# A minibinder for RNA 2',3'-cyclic phosphodiesterase

The target is RNA 2',3'-cyclic phosphodiesterase from Micromonosporaceae.

Target sequence: MRLFVGIFPSPAALADLSTVVGQLPLTRRVIPPERWHITVAFLGEVSDDDETAARRALDEVSVPVGEVCLRGGGRFGSVLWTGISGDVAGLSRLNRTLRRELRAHRLHPDDKRFRPHLTIARAGDELSTVDMELLKAYEGPSWPVTELVLVRSELGPHPGYHRLGAWPVP

Starting binder: MTVLAQYDLEFSDKGDYYETLIEVLRINGDDYVFIDISSMESGKSNIFKFKLKKPSEDLTSASLKDGIFKFTLGDEKFEVKVKN

Computed backbone of the complex, before any changes:
Amino acid sequence: MRLFVGIFPSPAALADLSTVVGQLPLTRRVIPPERWHITVAFLGEVSDDDETAARRALDEVSVPVGEVCLRGGGRFGSVLWTGISGDVAGLSRLNRTLRRELRAHRLHPDDKRFRPHLTIARAGDELSTVDMELLKAYEGPSWPVTELVLVRSELGPHPGYHRLGAWPVP
Amino acid sequence: MTVLAQYDLEFSDKGDYYETLIEVLRINGDDYVFIDISSMESGKSNIFKFKLKKPSEDLTSASLKDGIFKFTLGDEKFEVKVKN
């Protein structure tokens, strides 16, 4: 199974972002808003025993995070993303602590530098400079980071996200 | 053209982070798979398109290791080399 730990924006933040995305000339490679998320730890392909270990690691994480918002944007390759502002230092501590606890439970989260972002589409390299300026000027409503979600990413035949559990963020 | 399935997947390989799109498309009665592998580190996209021998929307496996991306749709296997 494929696992990650993420934060899902509030309904108001998602709705606000959806309005801006609707102004972009993107016709089909937009990620559905129900899949929009911020990855805090990426585990990749893991076993059922690894899922149990991830749950135990999440039980040990208690890092307060204040409010955040979606702000600005950019691209890498064809990935179009919006950035995160607000308590980014809190998010960084949460990422670092979570990855440490996952490793303590013999898991292997991705270990590269934490660059929090939300991917909105897979066609960003086809946007005009004007379209990119709209996204770069974006600032959405703030929301409190109240939980981490353990997510299974389903392959076929029914692709999607299955939320396996949620852990409070103080 | 009809999008029959769409997968948004993350991968890590040799310290690089990738976001990958896999789409199954029907164009004039034939089915294709489209793959877009984007590196956060290099900013490059690797794009591939294959005609399917048999219709399938079922992505049963996908992995990226040592620059080799492998995936299986139904029982048809694919392998591509990712350049950073």
């Amino acid at each position: 199974m494929r696992l990650f730990v993420g934060i899902f924006p509030s309904p108001a933040a998602l709705a606000d972002l959806s309005t801006v995305v609707g102004q972009l000339p993107l016709t089909r490679r937009v990620i559905p808003p129900e899949r929009w998320h911020i990855t805090v730890a990426f585990l990749g392909e893991v076993s059922d025993d690894d899922e149990t270990a991830a749950r135990r690691a999440l039980d040990e994480v208690s890092v307060p995070v204040g409010e955040v918002c979606l702000r600005g944007g950019g691209r890498f390759g064809s990935v179009l993303w919006t950035g995160i502002s607000g308590d980014v230092a809190g998010l960084s501590r949460l990422n670092r602590t979570l990855r440490r606890e996952l490793r303590a439970h013999r898991l292997h989260p991705d270990d590269k530098r934490f660059r929090p972002h939300l991917t909105i589409a897979r066609a960003g390299d086809e946007l005009s400079t004007v379209d990119m300026e709209l996204l770069k000027a974006y600032e959405g409503p703030s929301w409190p980071v109240t939980e981490l979600v353990l997510v299974r990413s389903e392959l076929g035949p029914h692709p999607g996200y299955h939320r396996l559990g949620a852990w409070p963020v103080p | 053209m009809t999008v029959l399935a769409q997968y948004d997947l993350e991968f890590s390989d040799k310290g690089d982070y990738y976001e990958t799109l896999i789409e199954v498309l029907r164009i004039n009665g034939d089915d294709y798979v489209f793959i877009d592998i984007s590196s956060m580190e290099s900013g490059k996209s690797n794009i591939f398109k294959f005609k399917l021998k048999k219709p399938s929307e079922d992505l049963t496996s996908a992995s990226l290791k040592d620059g080799i991306f492998k995936f299986t749709l139904g029982d048809e296997k694919f392998e591509v080399k990712v350049k950073n």

Every structure and outcome here is a computed prediction, and none is a laboratory measurement.

## 1. M1L and D58Y

The predicted effect of M1L with D58Y on binding is favorable. In a binder loop, Tyr58 rests against target Gly156 and Pro157, as the aspartate does, and its ring plausibly suits that uncharged surface better. Binder Tyr7 gains a hydrogen bond to the Gly156 backbone, while the N-terminal Leu1 only grazes target Arg28, against which methionine packs. Neither swap can be credited alone. The double mutant becomes the parent, the best design so far, on which the next mutant is built.

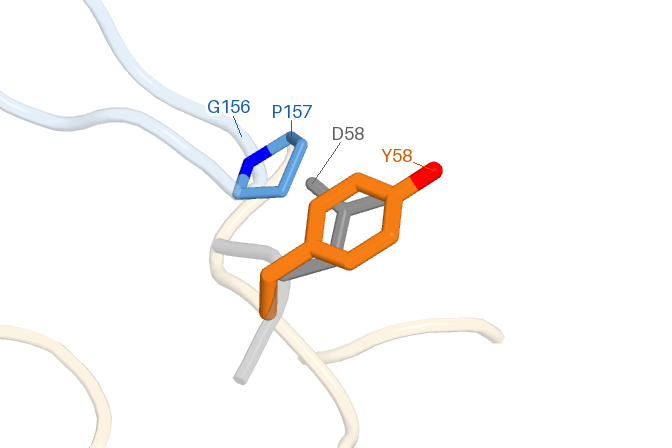
D58Y beside target Gly156 and Pro157, with the old side chain in gray, the new one in orange and target residues in blue. Here and below, any dashes link polar atoms that lie close in one sampled model; only those that persist from model to model count as bonds in the text.

## 2. T20V

With T20V, modelled binding appears enhanced. Either residue in the binder's second strand makes a backbone hydrogen bond to target Arg122. Elsewhere, binder Tyr17 gains packing against target Phe76 and His117, and binder Ser38 a hydrogen bond to Arg122. Valine suits a β strand and may help indirectly by steadying the sheet. The swap joins the parent.

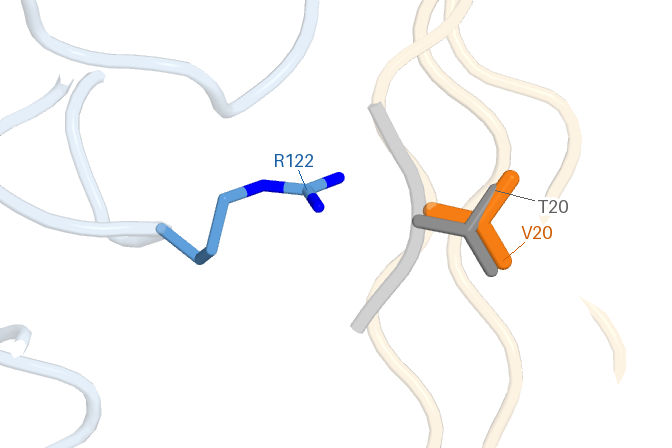
T20V shown with target Arg122.

## 3. D8T and E23P

Computed against the parent, D8T with E23P is strongly negative for binding. In the parent, Asp8 of the first strand lies against target Ile31, and Glu23 of the second forms salt bridges with target Arg28 and Arg29. The mutant cannot be placed reliably on the target, so its contacts are unknown. Removing acids near arginines may be costly, and proline may disrupt the strand, but the swaps cannot be separated. Neither is kept.

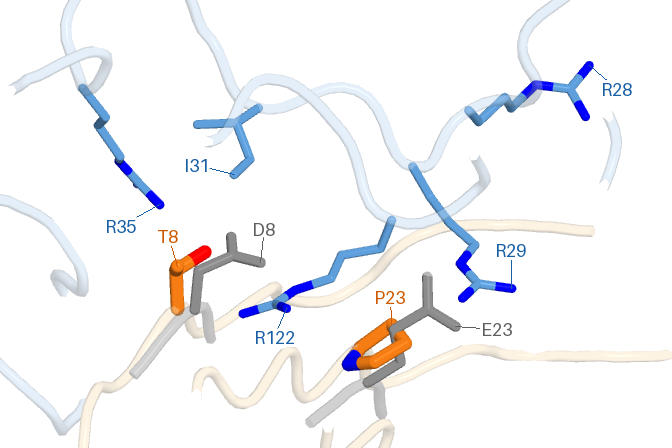
D8T and E23P with target Arg28, Arg29, Ile31, Arg35 and Arg122.

## 4. L59F

L59F has an unfavorable predicted effect on binding. Leucine and phenylalanine at this binder loop position make the same main-chain hydrogen bond with target Gly156, so the contacts do not explain the result. The larger ring may simply fit the loop less well. Leu59 stays.

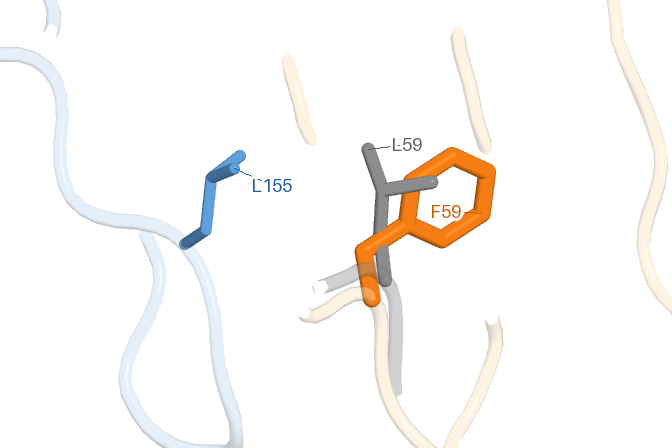
L59F beside target Leu155.

## 5. E19H

In the presence of E19H, modelled binding appears diminished. Glu19, on the binder's second strand, sits against target Phe76, Val79 and Thr119 and hydrogen-bonds to His117 and Thr119. Histidine preserves much of this but gives up Thr119, and binder Tyr17 loses its packing with Phe76 and His117. A flexible carboxylate probably satisfies these polar partners better than a ring can. The parent keeps Glu19.

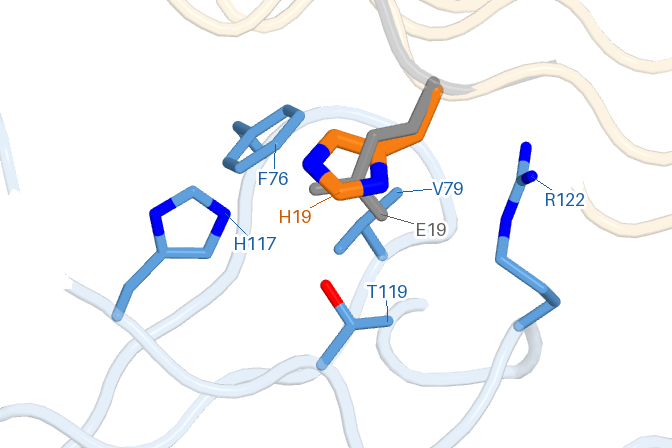
E19H among target Phe76, Val79, His117, Thr119 and Arg122.

## 6. K49E

Relative to the parent, K49E is computed to be positive for binding. Neither residue at this fourth-strand position touches the target consistently. Elsewhere, binder Gln6 gains a hydrogen bond to the target Val30 backbone and binder Asp8 a backbone hydrogen bond to target Tyr161, while binder Tyr17 and Glu23 lose some packing. No direct contact explains the gain, though a more negative binder may suit this arginine-rich site. Glu49 is carried forward.

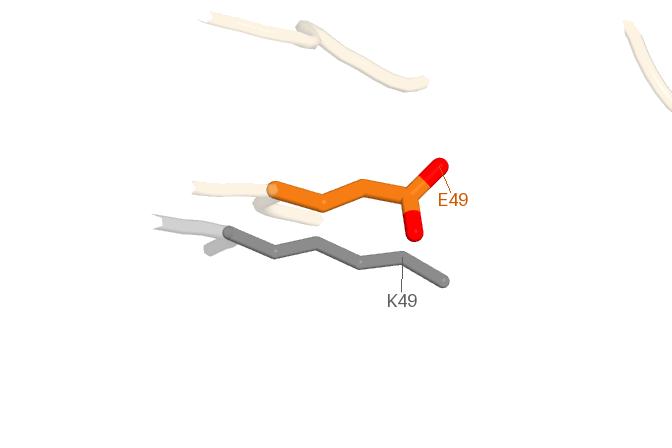
K49E, with no target residue near enough to draw.

## 7. G43I

The predicted effect of G43I on binding is strongly unfavorable. Gly43, in the binder's fourth strand, hydrogen-bonds backbone to backbone with target Gly77. Isoleucine loses that bond and only brushes target Phe76 and Gly77, and binder Ala5 and Gln6 lose contacts too. A branched side chain probably prevents the close approach of main chains that glycine permits. Gly43 is retained.

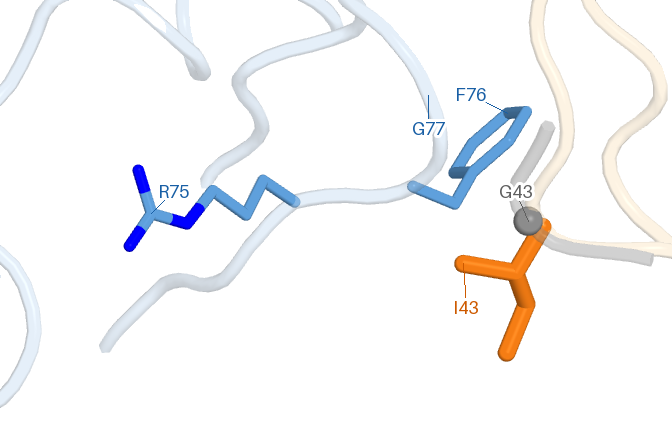
G43I with target Arg75, Phe76 and Gly77.

## 8. F34E

With F34E, modelled binding appears greatly diminished. Phe34, on the binder's third strand, lies against target Arg29; glutamate instead forms a salt bridge with target Arg28. Binder Ala5 and Tyr7 also lose packing, although other contacts appear. An arginine can offer a surface to a nonpolar ring as well as a charge to an acid, and here the new ion pair seems a poor substitute. The swap is discarded.

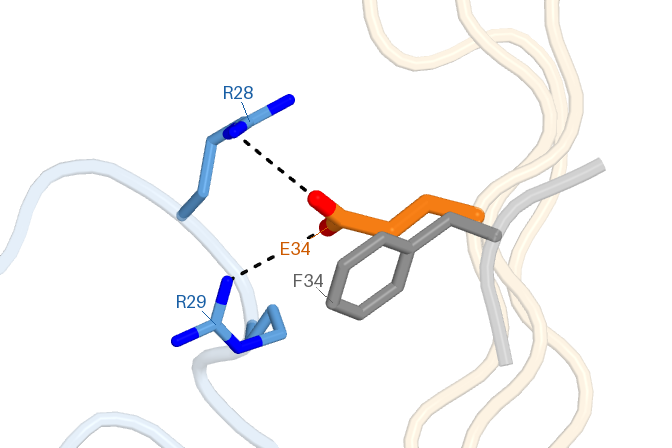
F34E beside target Arg28 and Arg29.

## 9. L59K

Computed against the parent, L59K is strongly negative for binding. The binder loop loses its main-chain hydrogen bond with target Gly156, and lysine finds no lasting partner on the target. Binder Asp8 also comes away from target Ile31. Leucine may hold the loop in a shape that a flexible, charged side chain does not support. The parent is unchanged.

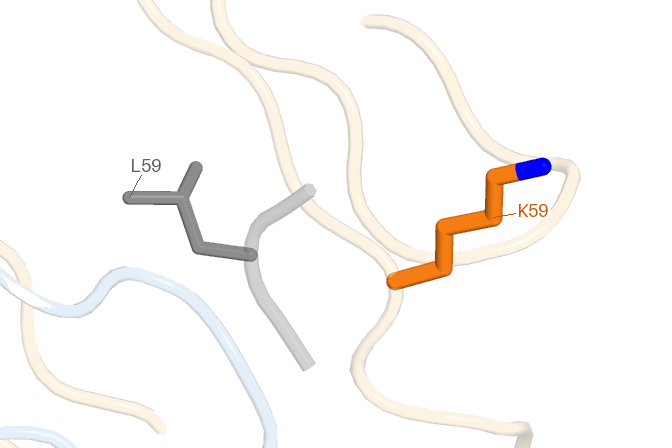
L59K, with the old binder laid onto the new pose and no target residue close enough to draw.

## 10. M40E and Y58D

Together, M40E and Y58D have a strongly unfavorable predicted effect on binding. Met40, in a binder loop, packs against target Phe76 and Arg115; glutamate keeps Phe76 but trades Arg115 for a salt bridge with target Lys112. Returning binder position 58 to aspartate keeps the contact with target Pro157 and loses Gly156. Reduced nonpolar coverage may outweigh the new ion pair, though either swap could be responsible. Both are dropped.

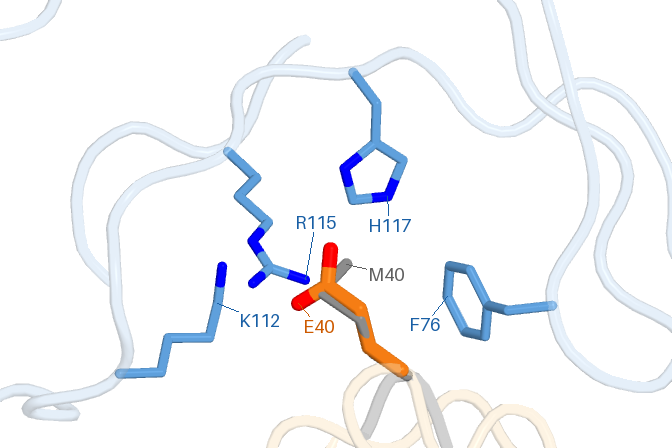
M40E among target Phe76, Lys112, Arg115 and His117.

## 11. L9F and E23I

In the presence of L9F and E23I, modelled binding appears much weaker. On the binder's first strand, Phe9 keeps leucine's contact with target Leu155 and also reaches target Arg2 and Ser153. Binder Ile23 forfeits the salt bridge to target Arg28 and scarcely meets Arg29. The missing acid is a plausible cause, as in mutant 3, but crowding by Phe9 cannot be excluded. Neither swap is kept.

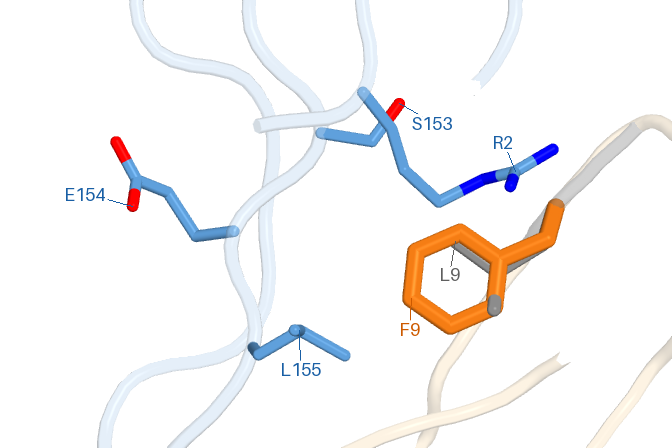
L9F with target Arg2, Ser153, Glu154 and Leu155.

## 12. L1K and S12N

Compared with the parent, L1K with S12N gives a strongly negative computed outcome for binding. Where binder Leu1 rests on target Arg28 in the current parent, lysine brings a positive charge close to the arginine. On the first strand, binder Asn12 touches target Asp110 but lacks serine's hydrogen bond to it. Repulsion and the missing bond may both contribute. The parent stands.

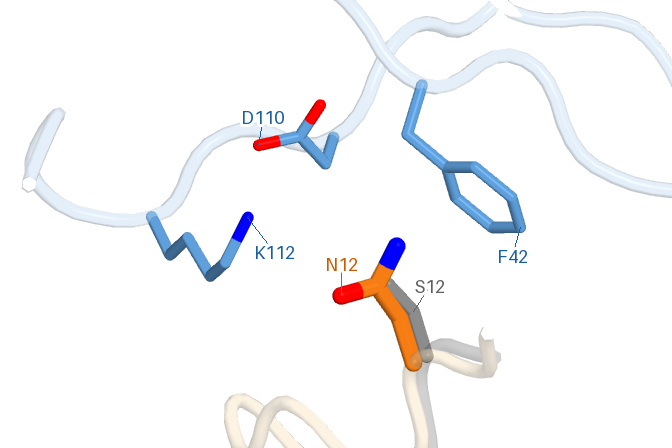
S12N near target Phe42, Asp110 and Lys112.

## 13. E41K

The expected effect of E41K on binding is unfavorable. Glu41, in a binder loop, forms salt bridges with target Lys112 and Arg115. Lysine loses these and makes only glancing contact with Arg115, while contacts elsewhere are both gained and lost. The simplest inference is that this basic patch prefers an acidic partner. Glu41 stays.

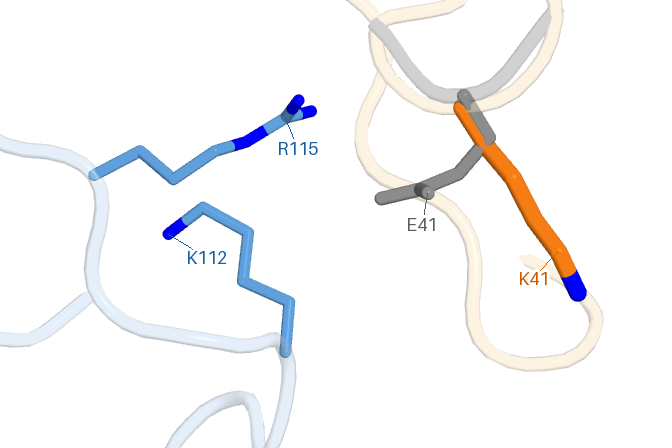
E41K beside target Lys112 and Arg115.

## 14. V3T and Q6E

With V3T and Q6E, both on the binder's first strand, modelled binding appears diminished. Val3 only skims target Arg28, and threonine has no persistent contact. Gln6 hydrogen-bonds to the target Val30 backbone and makes a backbone hydrogen bond to target Arg35; glutamate keeps neither. Unlike an amide, a carboxylate cannot donate a hydrogen bond to a backbone carbonyl, which may explain the loss, although Q6E is not tested alone. Both swaps are set aside.

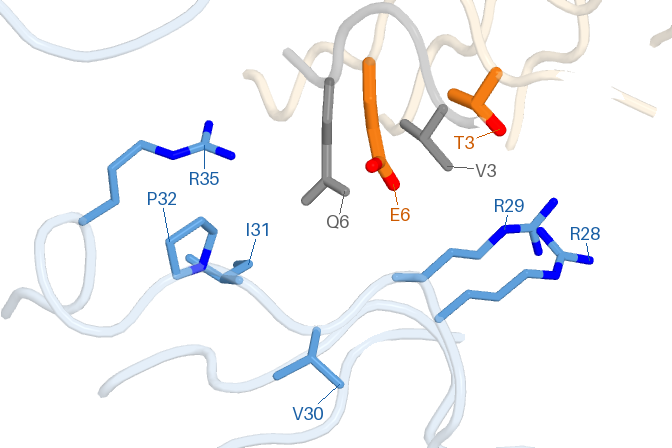
Q6E and V3T with target Arg28, Arg29, Val30, Ile31, Pro32 and Arg35.

## 15. F34H

Computed against the parent, F34H is strongly negative for binding. Binder His34 still lies against target Arg29, so the local contact does not account for the drop; farther off, binder Ala5 and Gln6 lose contacts. Taken with F34E, this suggests that the position needs a large nonpolar side chain, perhaps to support the binder's own sheet as well. Phe34 is retained.

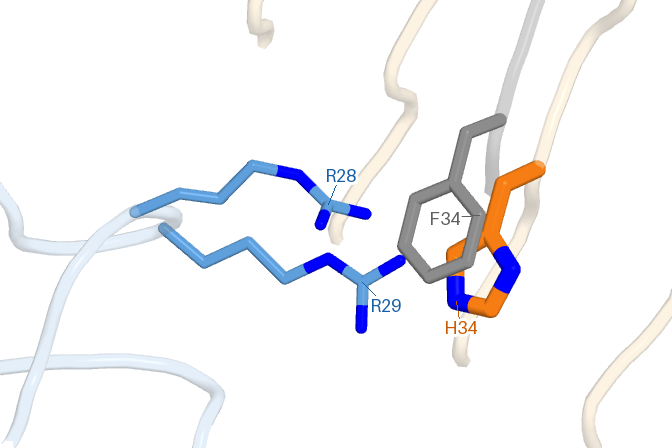
F34H beside target Arg28 and Arg29.

## 16. L59N

L59N has an unfavorable predicted effect on binding. Like lysine, asparagine in this binder loop loses the main-chain bond with target Gly156, and binder Asp8 loses its salt bridge to target Arg35. Since phenylalanine keeps the Gly156 bond yet also falls short, both leucine's nonpolar character and its shape probably matter. The swap is not kept.

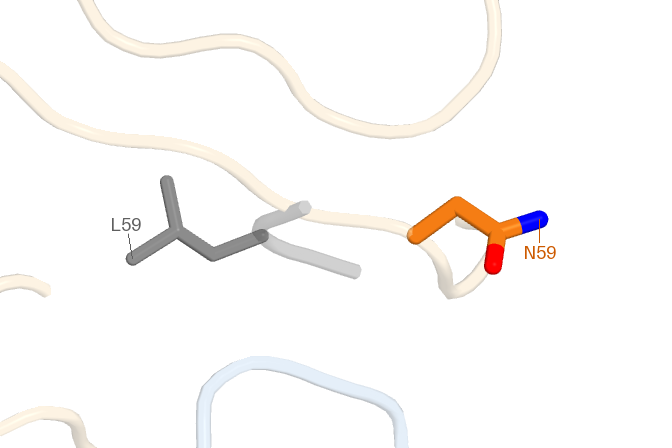
L59N, with the old binder overlaid on the new pose and no target residue within drawing distance.

## 17. E19N

In the presence of E19N, modelled binding appears greatly diminished. Binder Asn19 keeps a hydrogen bond to target Thr119 but loses glutamate's packing and its bonds to target His117 and Arg122. The shorter, neutral side chain seems unable to span this pocket, which fits the milder penalty for histidine, where more contacts survive. Glu19 remains.

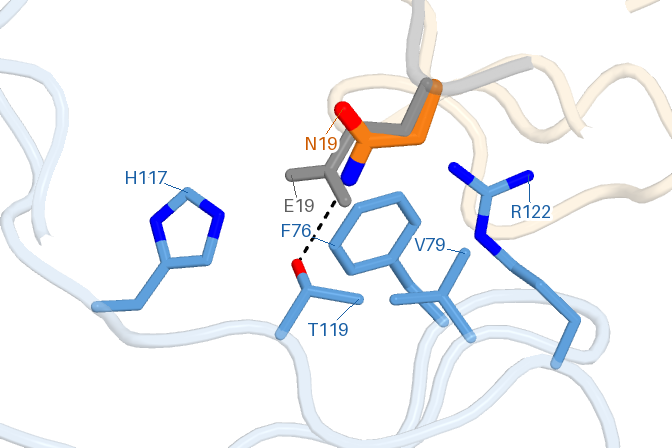
E19N among target Phe76, Val79, His117, Thr119 and Arg122.

## What the target wants from a binder

The best design overall is mutant 6, which carries M1L, T20V, K49E and D58Y. Its predicted binding is far better than the starting binder's, and its interface is modelled with confidence.

Final binder: LTVLAQYDLEFSDKGDYYEVLIEVLRINGDDYVFIDISSMESGKSNIFEFKLKKPSEYLTSASLKDGIFKFTLGDEKFEVKVKN

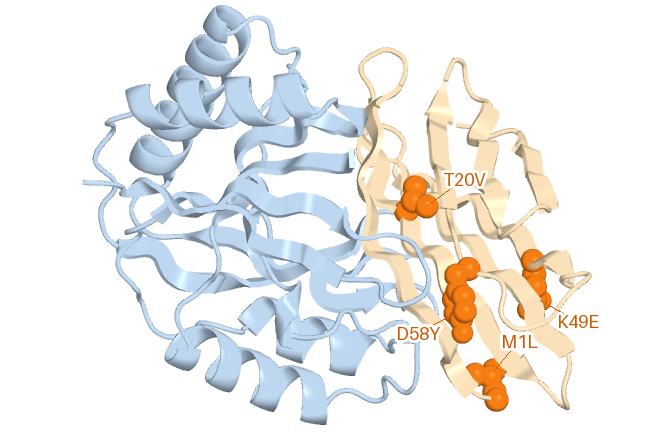
The whole final complex, with the target in pale blue, the binder in pale orange and side chains that differ from the start as orange spheres.

The predictions favor well-placed acids against this basic site. Binder Glu19 reaches target His117 and Thr119, and binder Glu41 pairs with target Lys112 and Arg115. Binder Asp8, Glu23 and Asp36 meet target Arg35, Arg28 and Arg122 respectively, though none is tested alone. Glutamate is also preferred to lysine at binder position 49, without direct contact.

Charge is not enough, however. The predictions favor phenylalanine at binder position 34, against target Arg29, and valine at 20. Main-chain pairing with target Gly77 and Gly156 fares best with glycine at binder position 43 and leucine at 59. Double mutants give less certain support to packing by binder Met40 and Tyr58 and to hydrogen-bond donors at binder Gln6 and Ser12.

The predictions argue against lysine facing the target's basic residues, bulk at binder position 43, polar replacements at 34 or 59, an aromatic ring at 59, and histidine or a short amide at 19. They favor preserving existing packing and backbone hydrogen bonds over trading them for a new salt bridge.